Q: What is the target, and where does the binder sit?

A: It is a bacterial glutathione S-transferase domain protein, and an antibody Fv covers a patch made mostly of helices and loops. Every structure and binding effect described here is computed, not measured.

Q: Here is the target sequence: MDEPIYKILADAAYEAAKSEGRFLGTSDDLRDGFIHFSAGHQVAETLAKHYAGQEDLVLLAIDPNRLGEALKWEESRGGDLFPHLYAPLDLDAIVAEAPLDLDDDNRHILPEGIA

The starting Fv is: VH: EVKLHQSGAELVNPGASVKISCKAPGYTSNGGLSEWVKQRPGHGLEWIGEIWPNVDDTNYNEKFKDKATFTADTSSNTAYMQLSSLTSDDSAVYYCAKQVFIYWGQGTTVTVSS VL: DIELTQSPSSMYASLGERVTITCKASQDIYGLVNWFQQKPGKSPKTLIYHSDELLDGVPSRFSGSGSGQDYSLIISSLEFEDMGIYYCLQYMSKPSTFGGGTKLELK

Computed backbone of the complex, before any changes:
């Protein structure tokens, strides 16, 4: 099985997506014209750079094999490849979710197995 | 400045068809959502529907599903809307938009003659 | 369909005045709302997306706020070039729908 890719999302945005049955993206995704995901090894840096200290977040694990040709791995600033989805996210592609609580140092606690 | 470029005004006979193009600049998302909107004086704005070009997925407002057909050419970053079986009620300004209404075209006026 | 009710439908305001335009949705839209301006004979121009995100190139006197069903567009100090019609639109649910517009005229 291919490794999951991940989306960090506010609880309220996830509730909106569940109510509609699909997710169009965060404000950054809308501005850029595609949904940004992280590979497992990219999650910690994404949290530190873009979500530091934020509460009420959820981590979604996504099966990349359910996303089809609209999923593209593209170079970002820094030279690494990141998964980008040029379509709405169908909620059927979500295989797991976990809350992203803060520890005593105001850092998000990651589920085990995500480095 | 980001502007979508639409094809020019159309004057057509009832019963005819018209195809409106909407070309986005290369720096916009070339596979992202394209939307279409109708505006008539005194009738406000109406969402006609949308197309996701990378997956060729279309969604139509029920009011327009027998009127409008969307296609796209991702190689040229161009979306198209064909309006068929035109009547005077179809006379309007039609706008394209992109990336969930962040960018708009200049509009295409369609006038259906009597 | 989600209905959007804008208030007021029209208004007069003086240069330098703070202007607030409201948009009320018939159900929770989770901030999935944009604001755009349209001048006579011109195409729409998006000002605010995702309830409160200012689009690049839009003057900082424009801001958006709100949550749930209640959203606002604010112009902190009205300028002559701000005359026109302002619309909210929602993309929470299909079909996307538009407010009725607010015509802003110089006093």
């Amino acid at each position: 099985m291919d490794e999951p890719i991940y989306k960090i999302l506010a609880d309220a945005a996830y509730e909106a997506a569940k109510s509609e049955g699909r997710f169009l993206g965060t404000s950054d995704d809308l501005r850029d014209g595609f949904i940004h995901f992280s590979a497992g090894h990219q999650v910690a840096e994404t949290l530190a750079k873009h979500y530091a200290g934020q509460e009420d977040l959820v981590l979604l694990a996504i099966d990349p094999n359910r996303l089809g040709e609209a999923l593209k791995w593209e170079e970002s600033r820094g030279g690494d490849l990141f998964p980008h989805l040029y379509a709405p996210l169908d909620l059927d592609a979500i295989v797991a979710e976990a809350p992203l609580d803060l520890d005593d140092d105001n850092r998000h606690i990651l589920p085990e197995g995500i480095a | 400045e980001v502007k979508l470029h639409q094809s020019g005004a159309e004057l057509v006979n009832p019963g005819a068809s018209v195809k409106i193009s909407c070309k986005a600049p290369g720096y916009t998302s070339n596979g992202g959502l394209s939307e279409w909107v109708k505006q008539r004086p005194g009738h406000g704005l109406e969402w006609i529907g949308e197309i996701w070009p990378n997956v060729d997925d279309t969604n139509y407002n029920e009011k327009f599903k027998d009127k409008a057909t969307f296609t796209a050419d991702t190689s040229s970053n161009t979306a198209y809307m064909q309006l068929s079986s035109l009547t005077s009620d179809d006379s309007a300004v039609y706008y394209c938009a992109k990336q969930v209404f962040i960018y708009w075209g200049q509009g295409t006026t369609v006038t259906v003659s009597s | 369909d989600i209905e959007l009710t804008q208030s007021p439908s029209s208004m007069y305001a003086s240069l330098g005045e703070r202007v607030t335009i409201t948009c009320k949705a018939s159900q929770d839209i989770y901030g999935l709302v944009n604001w755009f301006q349209q001048k006579p004979g011109k195409s729409p121009k998006t000002l605010i997306y995702h309830s409160d995100e200012l689009l690049d190139g839009v003057p900082s006197r424009f801001s958006g706020s709100g949550s749930g069903q209640d959203y606002s567009l604010i112009i902190s100090s009205l300028e002559f070039e701000d005359m026109g019609i302002y619309y909210c639109l929602q993309y929470m649910s299909k079909p996307s729908t538009f407010g009725g517009g607010t015509k802003l005229e110089l006093k």

Numbering sequentially along each chain, what touches what?

A: Target Leu30 meets heavy Val100, heavy Ile102 and light Tyr91. Light Tyr49 lies against target Ser27 and Arg31, and light Tyr30 against target Glu15 and Ala16. Heavy Trp52 covers target Leu24 and Tyr86 to Pro88, while heavy Gln99 hydrogen-bonds to the backbone of target Arg31.

Q: What comes of heavy S29A and E50N with light Y91H?

A: The candidate ranks far worse than the start, its parent. It cannot be placed reliably, so blame is unclear. The changes remove a hydrogen bond to the backbone of target Gly33, an acid near target Arg22 and a tyrosine against target Leu30.

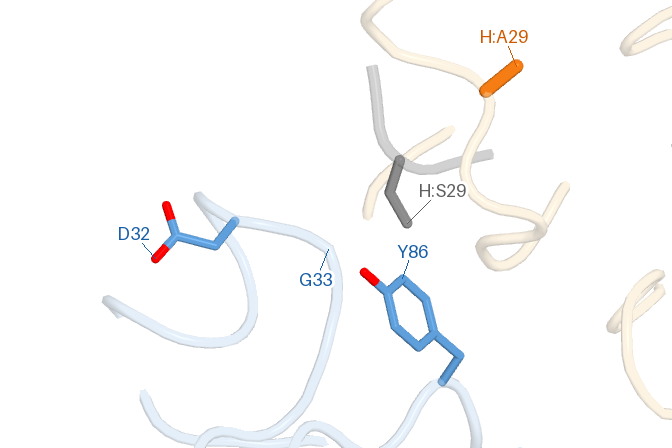
Heavy S29A, overlaid on the parent's pose near target Asp32, Gly33 and Tyr86, with the old side chain gray, the new one orange and target residues blue. These views use one predicted model apiece and draw its polar contacts as dashes; the text follows the consensus of the predictions, so the two can differ.

Q: And heavy N30T?

A: It is predicted to boost binding and becomes the parent. Neither side chain at this CDR-H1 position touches the target consistently. Light His50 reaches target Leu30 as heavy Ile102 leaves it, but the contacts do not explain the gain.

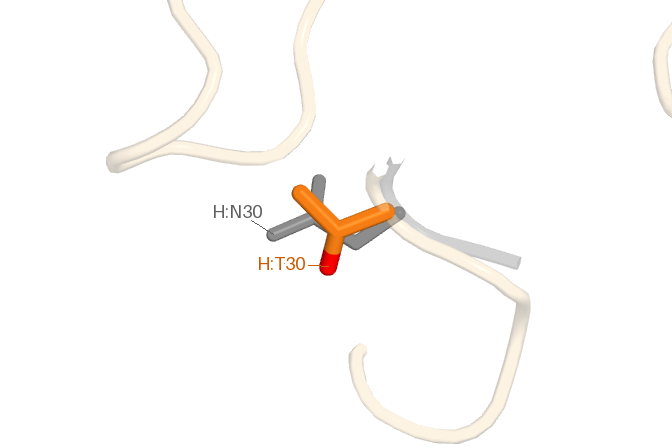
Heavy N30T, with no target residue close enough to draw.

Q: How about heavy G31R and Q99N with light M92Y?

A: They are expected to hurt greatly. Heavy Arg31 forms a salt bridge with target Glu74 but sits near positive target Lys72, a possible cost. Heavy Asn99 keeps the glutamine's contacts, and light Tyr92 adds target Ala16 to Ser19 and Glu20. No single cause is isolated.

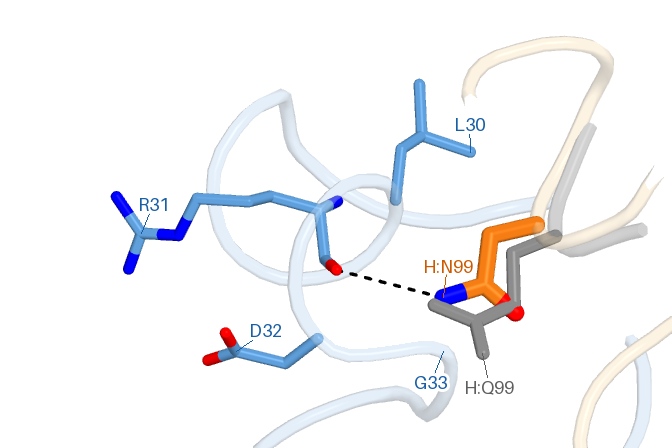
Heavy Q99N beside target Leu30 to Gly33.

Q: What about heavy G32L with light M92L?

A: This pair ranks better and is carried forward. Heavy Leu32 rests on target Tyr86, which glycine only grazed, and light Leu92 trades target Ser19 for Ala16 while keeping Glu20. Heavy Glu50 gains a salt bridge with target Arg22, and heavy Asn54 a hydrogen bond to the backbone of target Tyr86. Added nonpolar contact may help, though neither leucine can be credited alone.

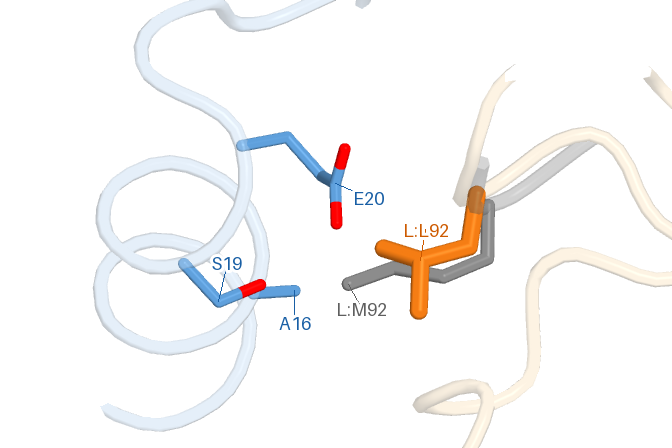
Light M92L near target Ala16, Ser19 and Glu20.

Q: And heavy V100I with light Y49H?

A: Predicted binding diminishes sharply. Heavy Ile100 still meets target Leu30. Light His49, a framework residue, hydrogen-bonds to target Arg31 but misses Leu30, which the tyrosine reaches in the parent. Heavy Gln99 also loses its bond to the backbone of target Arg31. Either change could be responsible.

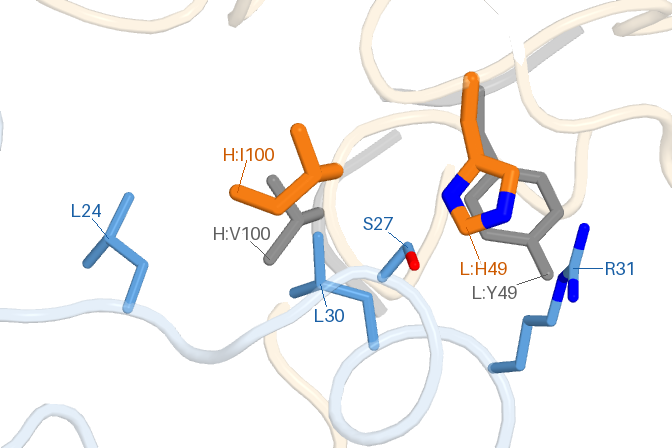
Light Y49H and heavy V100I among target Leu24, Ser27, Leu30 and Arg31.

Q: What does heavy G31R do alone?

A: It ranks worse. Where glycine makes no lasting contact, arginine touches target Tyr86 and pairs with Glu74, again beside Lys72. The parent's salt bridge to target Arg22 and backbone bond to target Tyr86 disappear. Those losses and the neighboring positive charge plausibly outweigh the new ion pair.

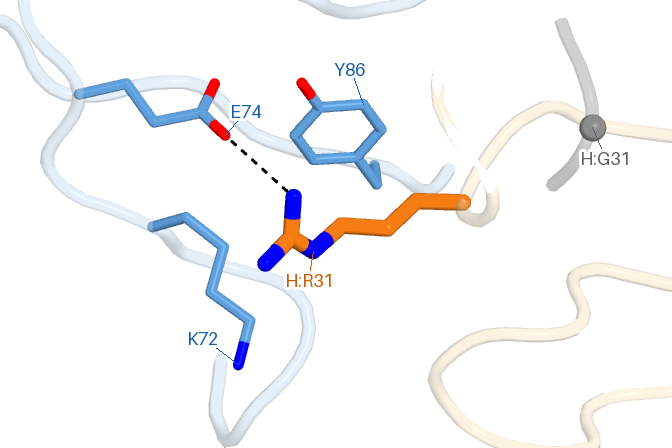
Heavy G31R near target Lys72, Glu74 and Tyr86, with the parent overlaid on the new pose.

Q: How does heavy V100P fare with light Y49L and L92R?

A: The combination is expected to hurt badly, and no dependable binding position emerges. It replaces two residues touching target Leu30 and puts a charge where leucine meets target Ala16 and Glu20. Their effects cannot be separated.

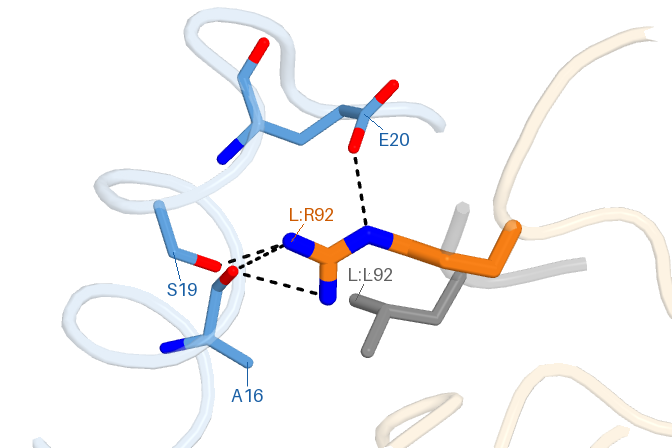
Light L92R near target Ala16, Ser19 and Glu20.

Q: What about heavy S29L?

A: That is predicted to diminish binding. In the parent, the serine hydrogen-bonds to the backbone of target Asp32. Leucine has no hydroxyl and finds no stable contact instead, which suggests a small polar side chain suits this spot.

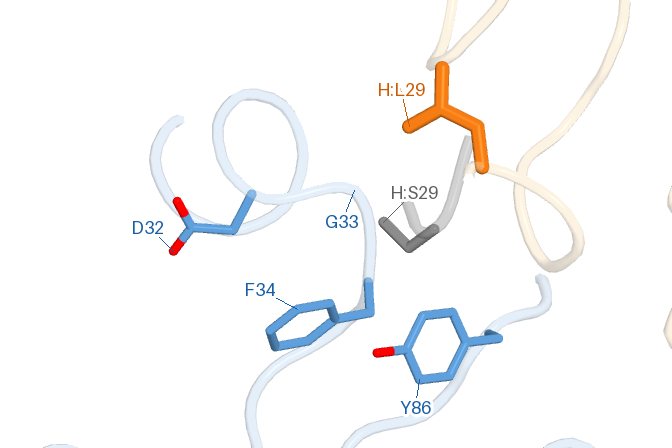
Heavy S29L near target Asp32, Gly33, Phe34 and Tyr86.

Q: And light Y49E?

A: It ranks far worse, with the binder's placement uncertain. Glutamate might seem a partner for target Arg31, but the tyrosine spans target Ser27, Leu30 and Arg31. That broad aromatic surface probably matters more than an opposite charge.

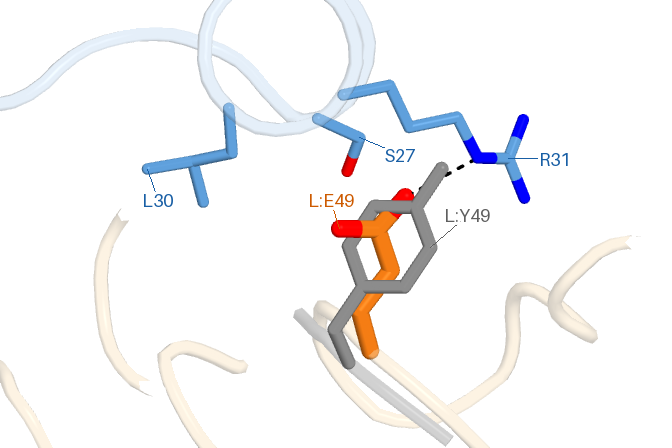
Light Y49E near target Ser27, Leu30 and Arg31.

Q: What happens with heavy Q99I and light Y49R?

A: A large drop in binding is predicted, and the complex cannot be modelled convincingly. Isoleucine's side chain cannot reproduce the glutamine's hydrogen bonds to the backbone of target Leu30 and Arg31. Arginine replaces the ring with a positive charge near target Arg31. Both are plausible costs.

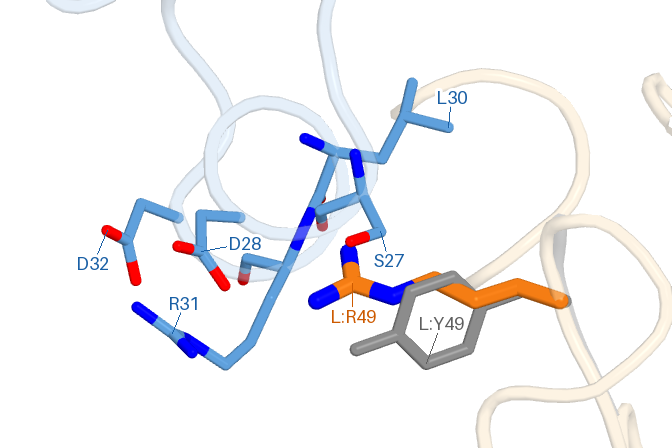
Light Y49R overlaid on the parent's pose near target Ser27, Leu30 and Arg31.

Q: How about light Y30N?

A: It is expected to hurt severely. The CDR-L1 tyrosine rests on target Ala16, whereas asparagine holds no regular contact. The binder shifts, losing the salt bridge to target Arg22 and backbone bonds to target Tyr86 and Leu30. The tyrosine may therefore help set the whole orientation.

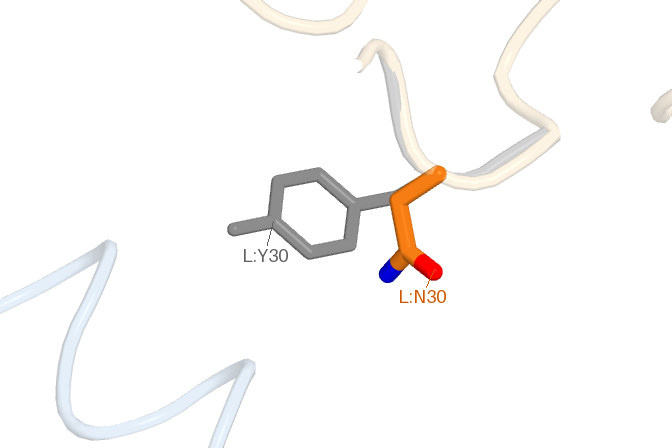
Light Y30N, with the parent overlaid on the new pose and no target residue close enough to draw.

Q: And heavy E50Q with light Y30F?

A: Together they rank far worse, leaving no trustworthy pose. Glutamine lacks the charge that pairs with target Arg22, while phenylalanine keeps the ring but drops the hydroxyl. The lost salt bridge is a natural suspect, but the hydroxyl may matter too.

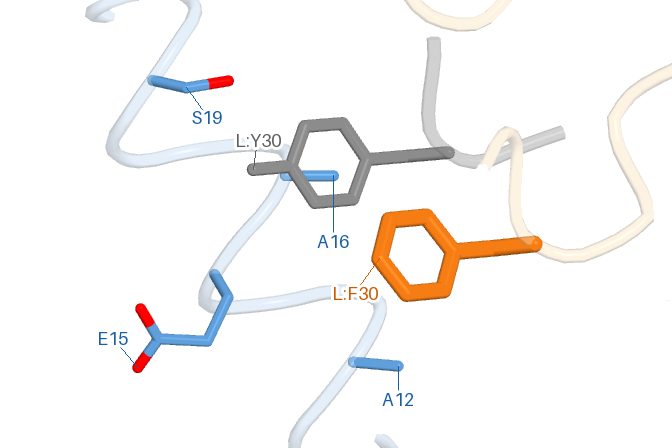
Light Y30F near target Ala12, Glu15, Ala16 and Ser19.

Q: What comes of heavy N54K with light Y91P?

A: They are predicted to diminish binding. Heavy Lys54 gives up the asparagine's contact with target Ala70 and its backbone bond to Tyr86, and approaches like-charged target Lys72. Light Pro91 leaves target Leu30 and only brushes Arg22 and Leu24. Either could account for the decline.

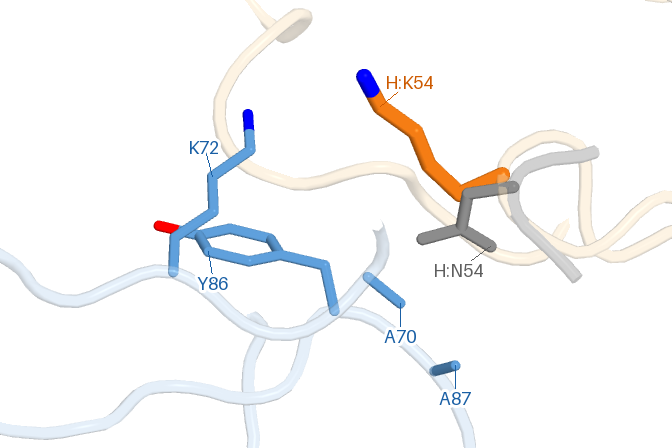
Heavy N54K near target Ala70, Lys72, Tyr86 and Ala87.

Q: What about heavy N54R with light Y30D?

A: This candidate ranks far worse, and its docking is unresolved. Arginine would bring positive charge toward target Lys72, while aspartate removes the ring from target Ala16 and would put an acid near Glu15. These explanations remain tentative.

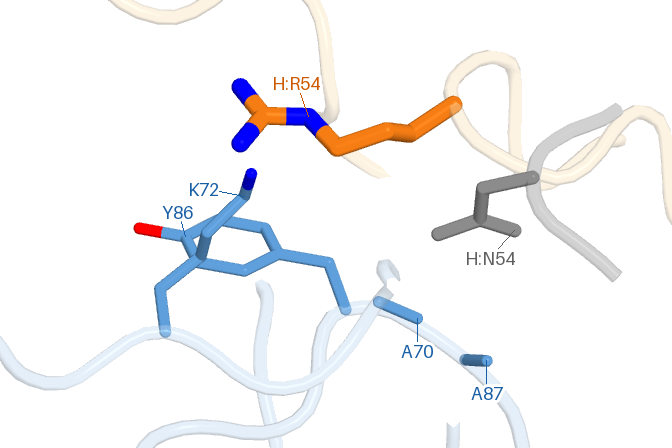
Heavy N54R near target Ala70, Lys72, Tyr86 and Ala87.

Q: And heavy N54I with light Y49T?

A: The pair is expected to hurt. Heavy Ile54 touches target Ala70 and Tyr86 but lacks the backbone bond. Light Thr49 scarcely reaches target Arg31, and light His50 loses target Ser27 and Leu30. Light Glu53 gains a salt bridge to target Arg31, apparently too little compensation.

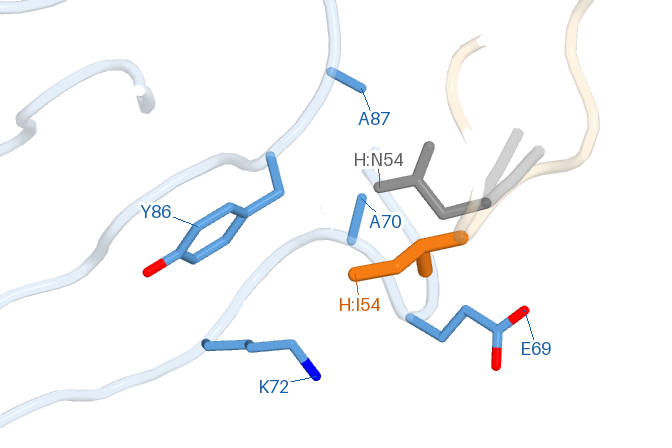
Heavy N54I near target Glu69, Ala70, Lys72 and Tyr86.

Q: How do heavy G31Q, N54M and Q99N fare?

A: They are predicted to boost binding and are kept. Heavy Gln31 makes no persistent contact. Heavy Met54 retains target Ala70 without the backbone bond to Tyr86, so that bond seems dispensable. Heavy Asn99 preserves the bonds to the backbone of target Leu30 and Arg31. Heavy Trp52 and Val100 both gain target Leu24, perhaps reflecting a closer fit, though no one change can take the credit.

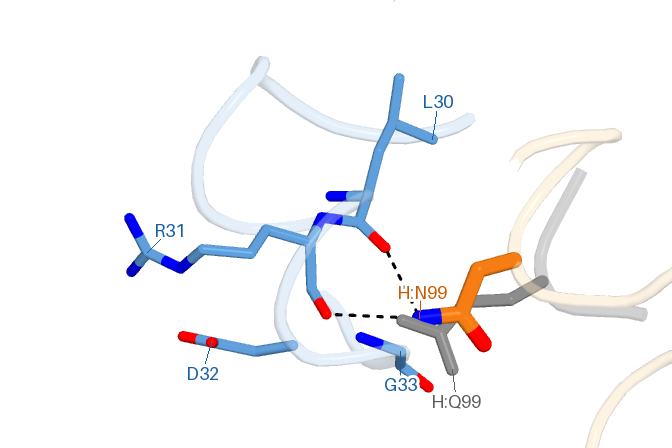
Heavy Q99N beside target Leu30, Arg31, Asp32 and Gly33.

Q: Which design is best overall?

A: That candidate, which ranks far better than the start and has a confidently predicted interface. It carries heavy N30T, G31Q, G32L, N54M and Q99N, plus light M92L.

Its sequence is: VH: EVKLHQSGAELVNPGASVKISCKAPGYTSTQLLSEWVKQRPGHGLEWIGEIWPMVDDTNYNEKFKDKATFTADTSSNTAYMQLSSLTSDDSAVYYCAKNVFIYWGQGTTVTVSS VL: DIELTQSPSSMYASLGERVTITCKASQDIYGLVNWFQQKPGKSPKTLIYHSDELLDGVPSRFSGSGSGQDYSLIISSLEFEDMGIYYCLQYLSKPSTFGGGTKLELK

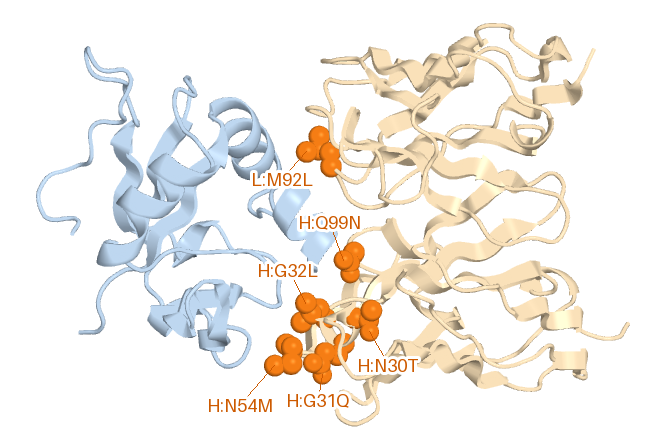
The final complex, with the target pale blue, the binder pale orange and side chains that differ from the start as orange spheres.

Q: What does this target want from a binder?

A: The predictions favor nonpolar cover for target Leu24, Leu30 and Ala87, supplied by heavy Trp52, Val55, Val100 and Ile102 and light Tyr91. They favor tyrosine at light 49, against target Ser27 and Arg31, and at light 30, against target Glu15 and Ala16. Every candidate replacing either tyrosine ranks worse, and each position has a single change showing a large loss.

Among polar contacts, they favor serine at heavy 29 over leucine. Less certainly, they favor an acid at heavy 50 for target Arg22 and an amide at heavy 99 for the backbone of target Leu30 and Arg31. Leucines at heavy 32 and light 92 and methionine at heavy 54 are supported only in combination. Threonine at heavy 30 is expected to help without direct contact.

They argue against positive charge near target Lys72, most clearly at heavy 31 and probably at heavy 54, and against accepting a new salt bridge at the expense of established contacts.